Biochemist: Our target is acyl-coenzyme A thioesterase 13 from Tylenchomorpha: MSTNKYLNTIKDLYKVYAISKNFQRCAEKCRVVEVEEGRVKVEMEVEEKHTNPFGTLHGGMTATLVDIVTTTALMATPQGKAGVTVDLTVSYLAPARIGETILIDAWVTKLGRTLSYTSADVYRKVDNTKIATALHTKAFPIMKN

The starting design is an 85-residue minibinder: GEPSLTLDELLKILEEVREDFSDEDFKKAKLLAEIFASDPEKKLNEVGFPIFAYALAVLSGFPDSLKKAMKKLAKKVREAFKKKQ

The predicted pose of the binder on its target:
Amino acid sequence: MSTNKYLNTIKDLYKVYAISKNFQRCAEKCRVVEVEEGRVKVEMEVEEKHTNPFGTLHGGMTATLVDIVTTTALMATPQGKAGVTVDLTVSYLAPARIGETILIDAWVTKLGRTLSYTSADVYRKVDNTKIATALHTKAFPIMKN
Amino acid sequence: GEPSLTLDELLKILEEVREDFSDEDFKKAKLLAEIFASDPEKKLNEVGFPIFAYALAVLSGFPDSLKKAMKKLAKKVREAFKKKQ
């Protein structure tokens, strides 16, 4: 009896990101913590390459991780599609520093035929401080072939 | 049970569409088959195949040449899943 049919495939997708030569490699240090239909939680330790010159997590890195993780939450649905970004909005609430582990919790809020809506919260693992909250809207354009 | 493909089954399907892939993309497809279906207890199910296909496009950079190969692969995989129902 399987408890979640997306778990192993999403874990394997993150392994692929770690060997990718494109922008998805930004997720190379993410570890998948939880997968449910339409929800993916990952964690990552903040390293120097993720930070600005002052040692705090770069806001662009946070936005990138949100983009990737919410997309994998969307792919963990019956549609199974990554889509294309229409809007990505991130509100930055607190810093994260080198050596700290962040949790990125992403989920599908509405799965539509042409538009899908996802959300994410980012936490500092040690004390559960919310460091960011985000909305990510994706479209499934009609494919010409 | 839910239809799924073993590593051997996925590799056989990949050989059927070998000529539609570049040598480089075919090597990547085989690597991904091993990642997604290498363990006897880890099979590629119907909900996982779109994720596998996306992973291949990620490694290949979404070239137009891959579109034709992926459409043919997807057709073969869907047929294989239907035979297991």

How does it sit on the target?

Structural biologist: Every structure and binding outcome here is computed, with no measured affinities behind it. The binder's third helix lies against a largely hydrophobic patch. Its I51 touches target T9, I10, L13 and M75, its Y54 meets target L13, Y17, M75 and A82, and its A55, V58 and L59 sit around target V16 and Y17. The second helix contributes L32, I35 and F36. In the connecting loop, binder K42 forms a salt bridge with target D12, and binder N45 hydrogen-bonds to the backbone of target K5.

Biochemist: What happens with the binder swaps L32→A, A55→R and V58→A?

Structural biologist: Predicted affinity decreases sharply, and no reliable pose emerges. Binder L32 and A55 originally touch target V16, while V58 rests on target Y17. The alanines probably remove useful packing, and arginine may crowd a small nonpolar site, but their effects can't be separated.

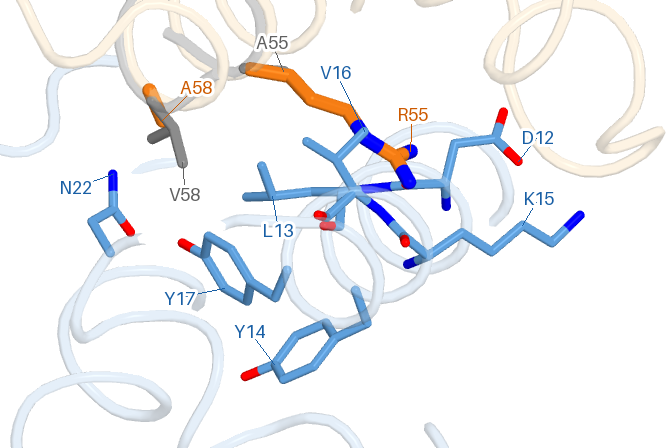
V58→A and A55→R laid onto the earlier pose, with old side chains gray, new ones orange and target residues, including V16, Y17 and N22, blue. Here and below, any dashes link polar atoms that lie close in one sampled model; the text follows the consensus of the predictions, so the two can differ.

Biochemist: And a candidate with I35→P, I51→F and V58→L?

Structural biologist: There is a large decrease in predicted affinity, and the binder can't be placed with confidence. Proline may distort the second helix where I35 meets target D12, and phenylalanine may be too bulky for the site by target L13 and M75. How leucine would suit target Y17 is unclear.

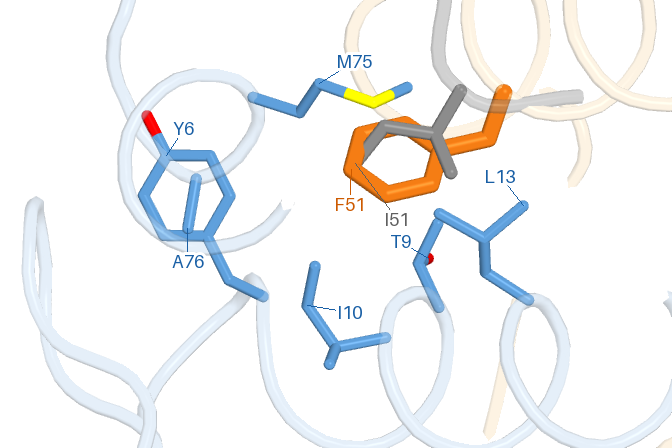
I51→F among target T9, I10, L13 and M75.

Biochemist: What about K42→N, P50→T and Y54→I?

Structural biologist: Predicted affinity decreases steeply, so the start remains the running best. There is no dependable pose, but asparagine lacks the charge to pair with target D12, and isoleucine probably can't span tyrosine's broad patch. Threonine also replaces the proline resting on target G80.

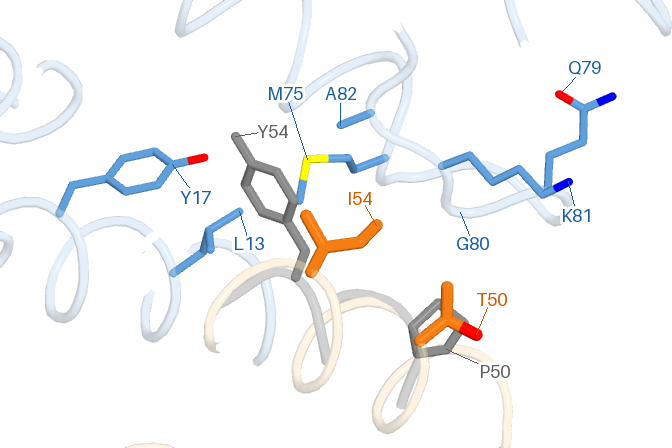
Y54→I and P50→T near target L13, Y17, M75 and G80.

Biochemist: How do V47→T, K67→E and E79→K fare?

Structural biologist: Predicted affinity increases, and all three carry forward in the running best. Binder T47 touches target K5 and Y6 as valine does. Binder position 67 goes from grazing target N145 to grazing M143 and K144, while position 79 makes no lasting contact either way. Glutamate might suit the nearby target lysine, but no swap is isolated. Elsewhere, binder V58 gains target Q24, while binder N45, P50 and K71 lose contacts, so the interface offers no clear explanation.

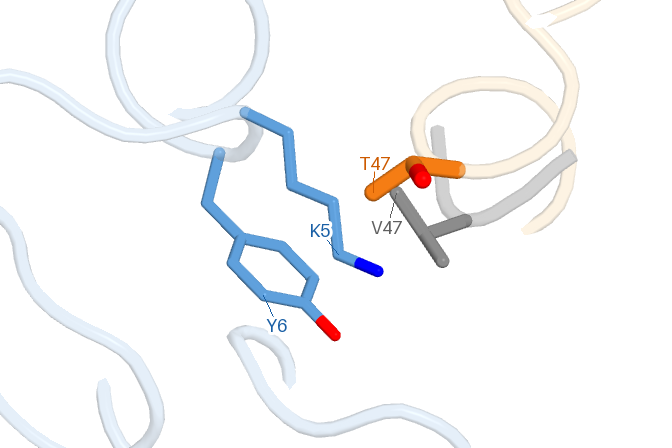
V47→T beside target K5 and Y6.

Biochemist: What does T47→S do alone?

Structural biologist: It increases predicted affinity and joins the running best. Serine still lies against target K5 and Y6 and adds a hydrogen bond to K5, while binder N45 recovers its bond to that residue's backbone. Shedding threonine's methyl group plausibly lets the hydroxyl find a better angle.

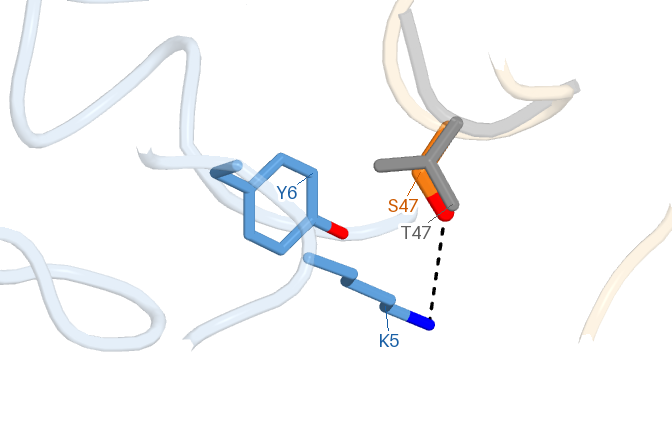
T47→S beside target K5 and Y6.

Biochemist: Suppose we add K42→R, I51→V and F62→N?

Structural biologist: Predicted affinity decreases. Arginine doesn't hold the salt bridge to target D12 here, and the shorter valine keeps target T9 and L13 but loses I10 and M75. Either loss could matter. Binder S47 also slips off target Y6, while binder position 62 has no stable contact before or after.

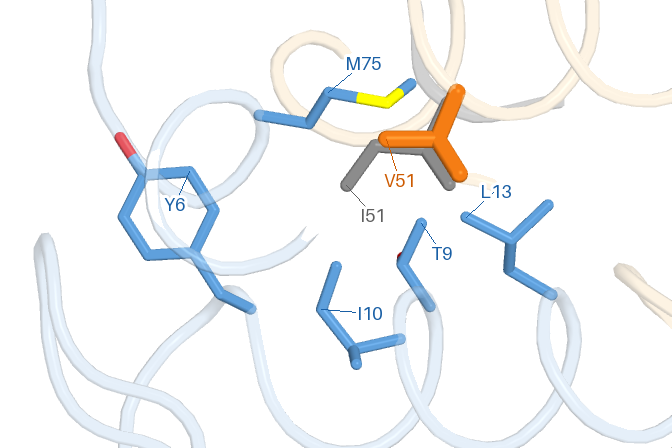
I51→V with target T9, I10, L13 and M75.

Biochemist: And P50→N by itself?

Structural biologist: Predicted affinity decreases greatly. Proline only brushes target M75, whereas asparagine touches target G80 and hydrogen-bonds to the backbone of target Q79. Binder E2 also pairs with target K5. However, binder L32 and F36 leave target V16, and N45 loses its bond. Proline may set the geometry early in the third helix, which the new contacts apparently can't make up for.

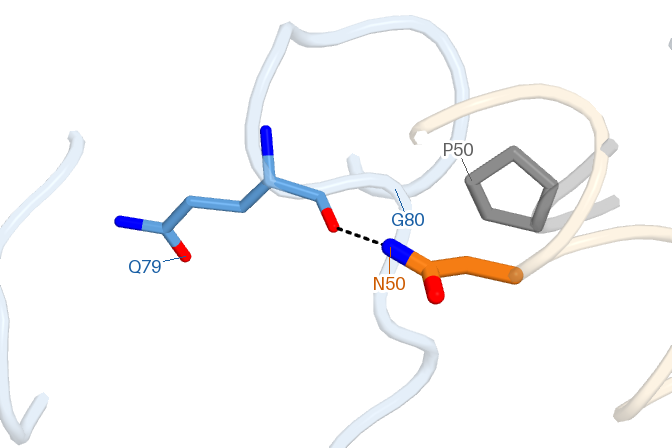
P50→N next to target Q79 and G80.

Biochemist: What comes of I35→K, N45→Q and L59→V?

Structural biologist: A large decrease in predicted affinity. Binder K35 only skims target D12, where isoleucine packs, and Q45 loses the bond to target K5's backbone. Binder V59 keeps target V16, though L32 loses it. The second helix and loop seem to loosen, despite a new salt bridge from binder E2 to target K5.

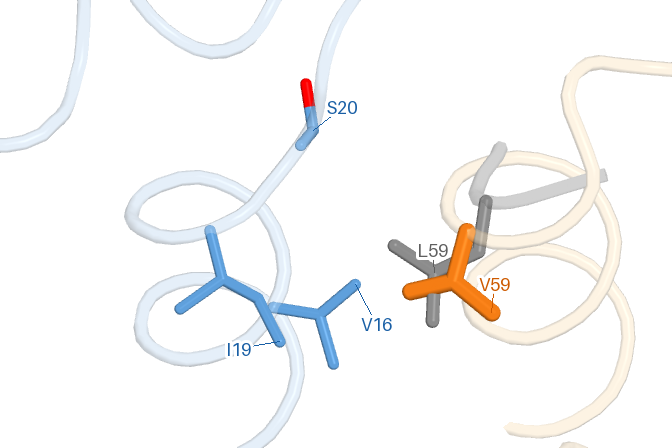
L59→V near target V16, I19 and S20.

Biochemist: How about K42→R, N45→D and S47→T?

Structural biologist: This candidate decreases predicted affinity. Arginine keeps the bridge to target D12 this time and touches target N8, but binder D45 and T47 both lose their hydrogen bonds to target K5. That is the likelier cost, consistent with the direct comparison of serine and threonine.

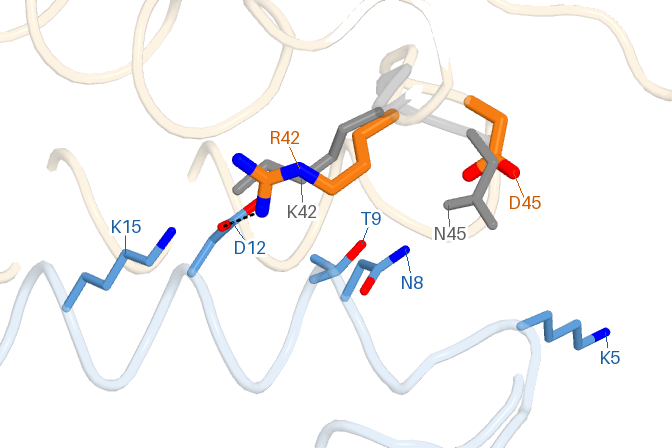
K42→R and N45→D with target K5, N8, D12 and K15.

Biochemist: And A37→V, S47→T and A55→S?

Structural biologist: Predicted affinity decreases markedly. Both hydrogen bonds to target K5 disappear again, and binder F36 leaves target V16. Binder S55 still touches V16, but its hydroxyl may suit that nonpolar neighbour less than alanine does. Binder position 37 has no persistent contact in either form, so its part is unclear.

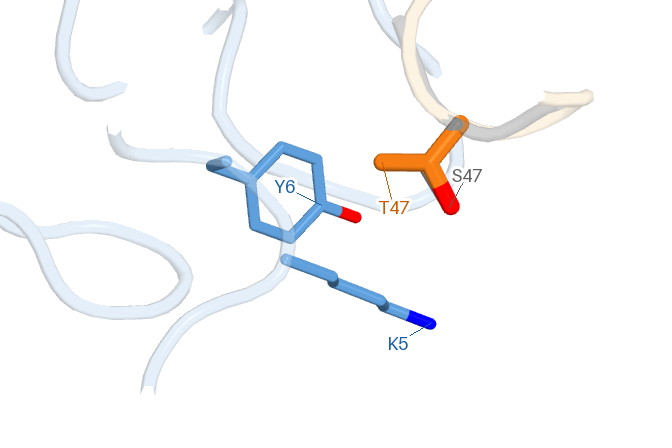
S47→T alongside target K5 and Y6.

Biochemist: What does the single swap F36→N do?

Structural biologist: It decreases predicted affinity. Phenylalanine covers target T9, D12 and V16, while asparagine hardly reaches T9 and D12. Binder L32 also loses target V16. Binder I51 and V58 pick up contacts, but these apparently don't replace the ring's broad nonpolar surface.

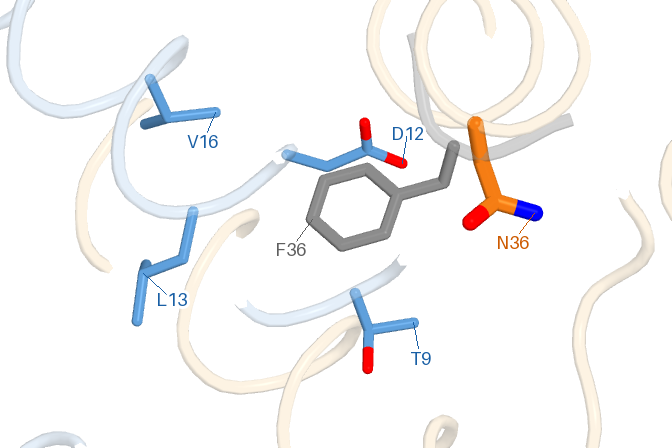
F36→N facing target T9, D12, L13 and V16.

Biochemist: And E2→D?

Structural biologist: Predicted affinity is essentially unchanged, and the running best keeps E2. Both acidic side chains only graze target K5, so their length probably matters little.

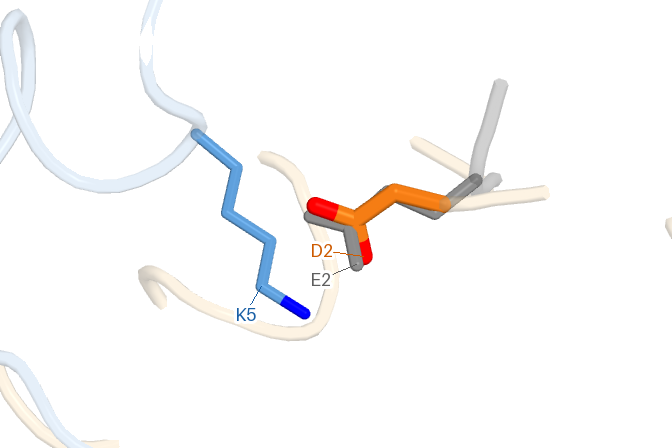
E2→D near target K5.

Biochemist: What about F36→L, S47→R and I51→M together?

Structural biologist: The decrease in predicted affinity is large, with no trustworthy pose. Leucine removes the ring over target T9 and V16, arginine brings positive charge toward target K5, and flexible methionine replaces the branched side chain by target L13. Any of these could contribute.

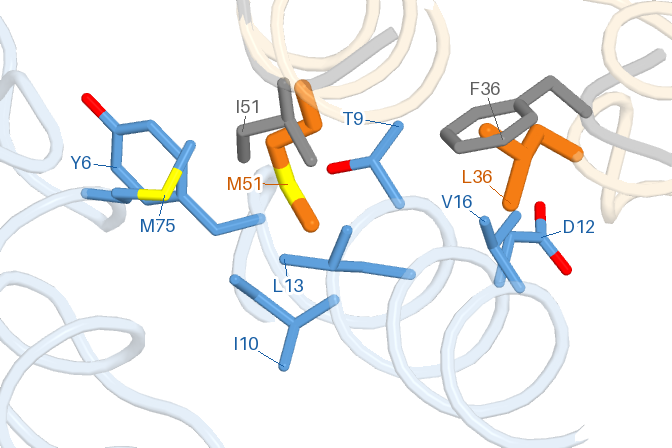
I51→M and F36→L laid onto the earlier pose, with target T9, L13, V16 and M75.

Biochemist: How does a candidate with E2→L, K42→E and L59→M compare?

Structural biologist: Its predicted affinity decreases. Binder L2 now rests on target K5, and M59 adds target I19 to V16. But E42, though touching target N8, puts a negative charge beside target D12. Turning a salt bridge into repulsion probably outweighs the extra packing.

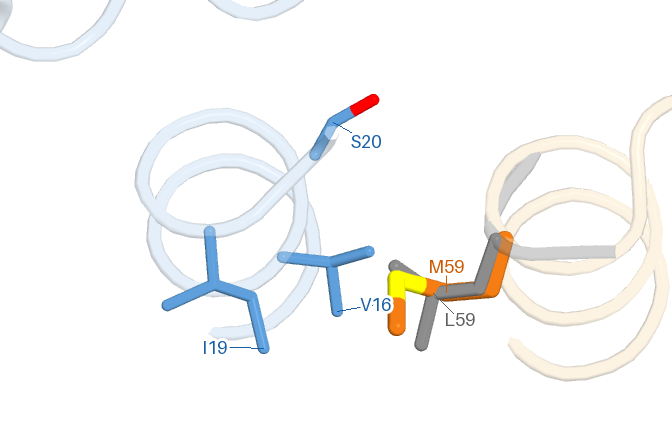
L59→M with target V16, I19 and S20.

Biochemist: And L31→S, Y54→F and V58→M?

Structural biologist: Predicted affinity holds about level, so none carries forward. Binder F54 keeps target L13, M75 and A82 but loses Y17. Binder M58 stays on target Y17 and gains Q24, without the backbone hydrogen bond to N22. Serine gives up only a faint touch on target I19. Tyrosine's hydroxyl looks dispensable here, although gains and losses may cancel.

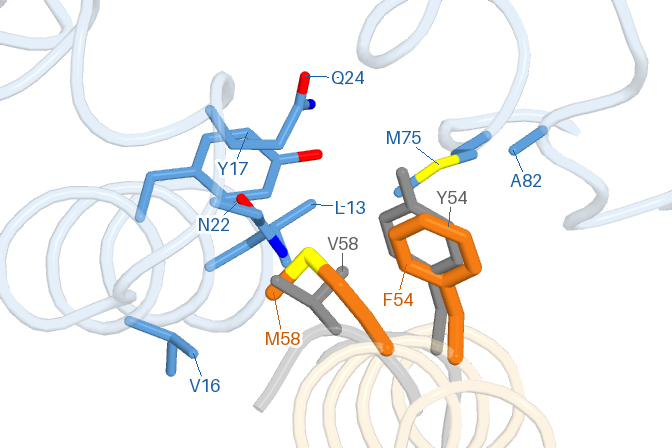
Y54→F and V58→M among target L13, Y17, Q24, M75 and A82.

Biochemist: What if Y54→F comes with K42→V and S47→F?

Structural biologist: Then predicted affinity decreases sharply, and the binder's placement is uncertain. Valine can't form the bridge to target D12, and phenylalanine replaces serine's bond to target K5 with bulk. Since the previous candidate tolerates F54, those two swaps are the stronger suspects.

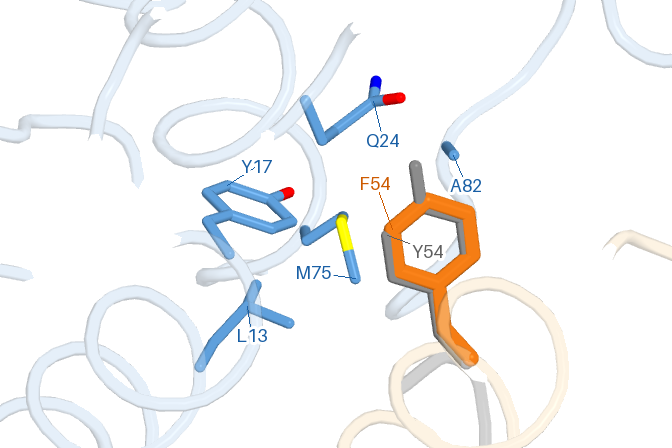
Y54→F with target L13, Y17, M75 and A82.

Biochemist: What does I35→V do?

Structural biologist: It leaves predicted affinity about the same, and isn't kept. Valine still rests against target D12. Binder L32, F36 and L59 lose target V16, while binder E2 gains a salt bridge to target K5. The contacts don't readily explain why those losses cost so little.

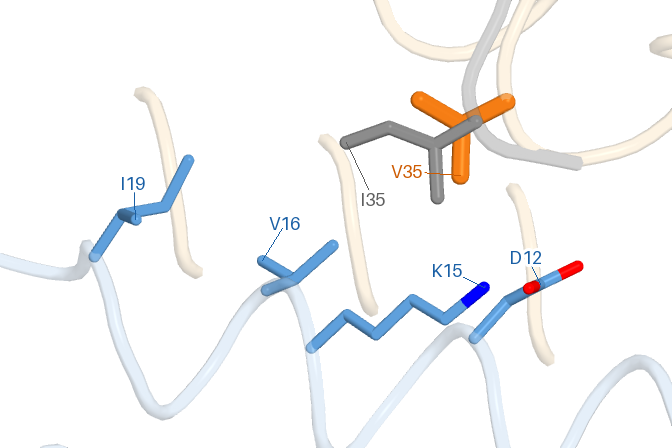
I35→V near target D12, K15, V16 and I19.

Biochemist: And I35→K, K42→Y and N45→Y?

Structural biologist: Predicted affinity decreases heavily. Binder Y42 and Y45 lean on target N8 and K5, respectively, in place of the salt bridge and backbone hydrogen bond. Binder K35 leaves target D12 and merely brushes K15 and I19, while binder L32 and F36 lose packing. The rings seem poor substitutes for the polar links, even with binder E2 now pairing with target K5.

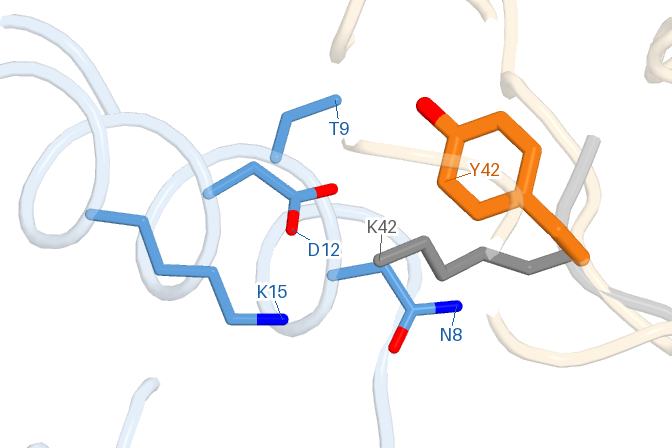
K42→Y with target N8, T9, D12 and K15.

Biochemist: Which design is best overall?

Structural biologist: The one with V47→S, reached through threonine, plus K67→E and E79→K. Its predicted affinity increases greatly over the start, and its interface is modelled with confidence.

Its sequence is: GEPSLTLDELLKILEEVREDFSDEDFKKAKLLAEIFASDPEKKLNESGFPIFAYALAVLSGFPDSLEKAMKKLAKKVRKAFKKKQ

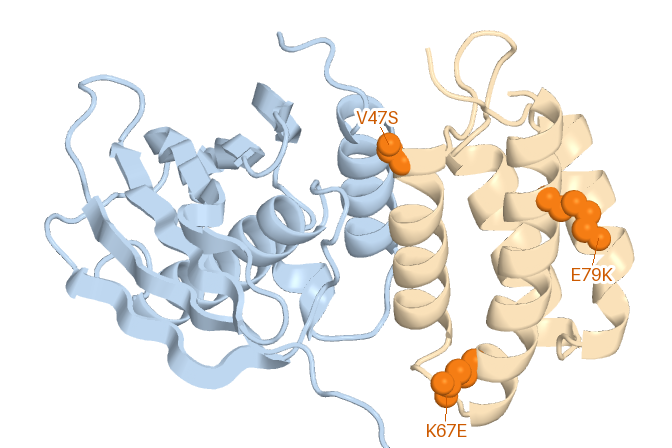
The whole final complex, with the target pale blue, the binder pale orange and side chains that differ from the start as orange spheres.

Biochemist: So what does this target want from a binder?

Structural biologist: The predictions favor a hydrophobic core with precise polar links at its edge. On the binder, that means isoleucine at 51 against target T9, I10, L13 and M75, aromatic rings at 36 and 54, and nonpolar side chains at 32, 35, 55, 58 and 59 along the target helix bearing D12, V16 and Y17. At the edge, they favor binder K42 opposite target D12, with N45 and a small hydroxyl at 47 bonding to target K5. Proline at 50 is worth keeping despite its scant contact.

Single swaps support F36, S47 and P50 and show that valine can serve at 35, while the other preferences are inferred from combined swaps. The predictions argue against negative charge at 42, bulk at 47, polar replacements at 35, 36 or 55, proline within the second helix, and trading the loop's polar links for extra packing.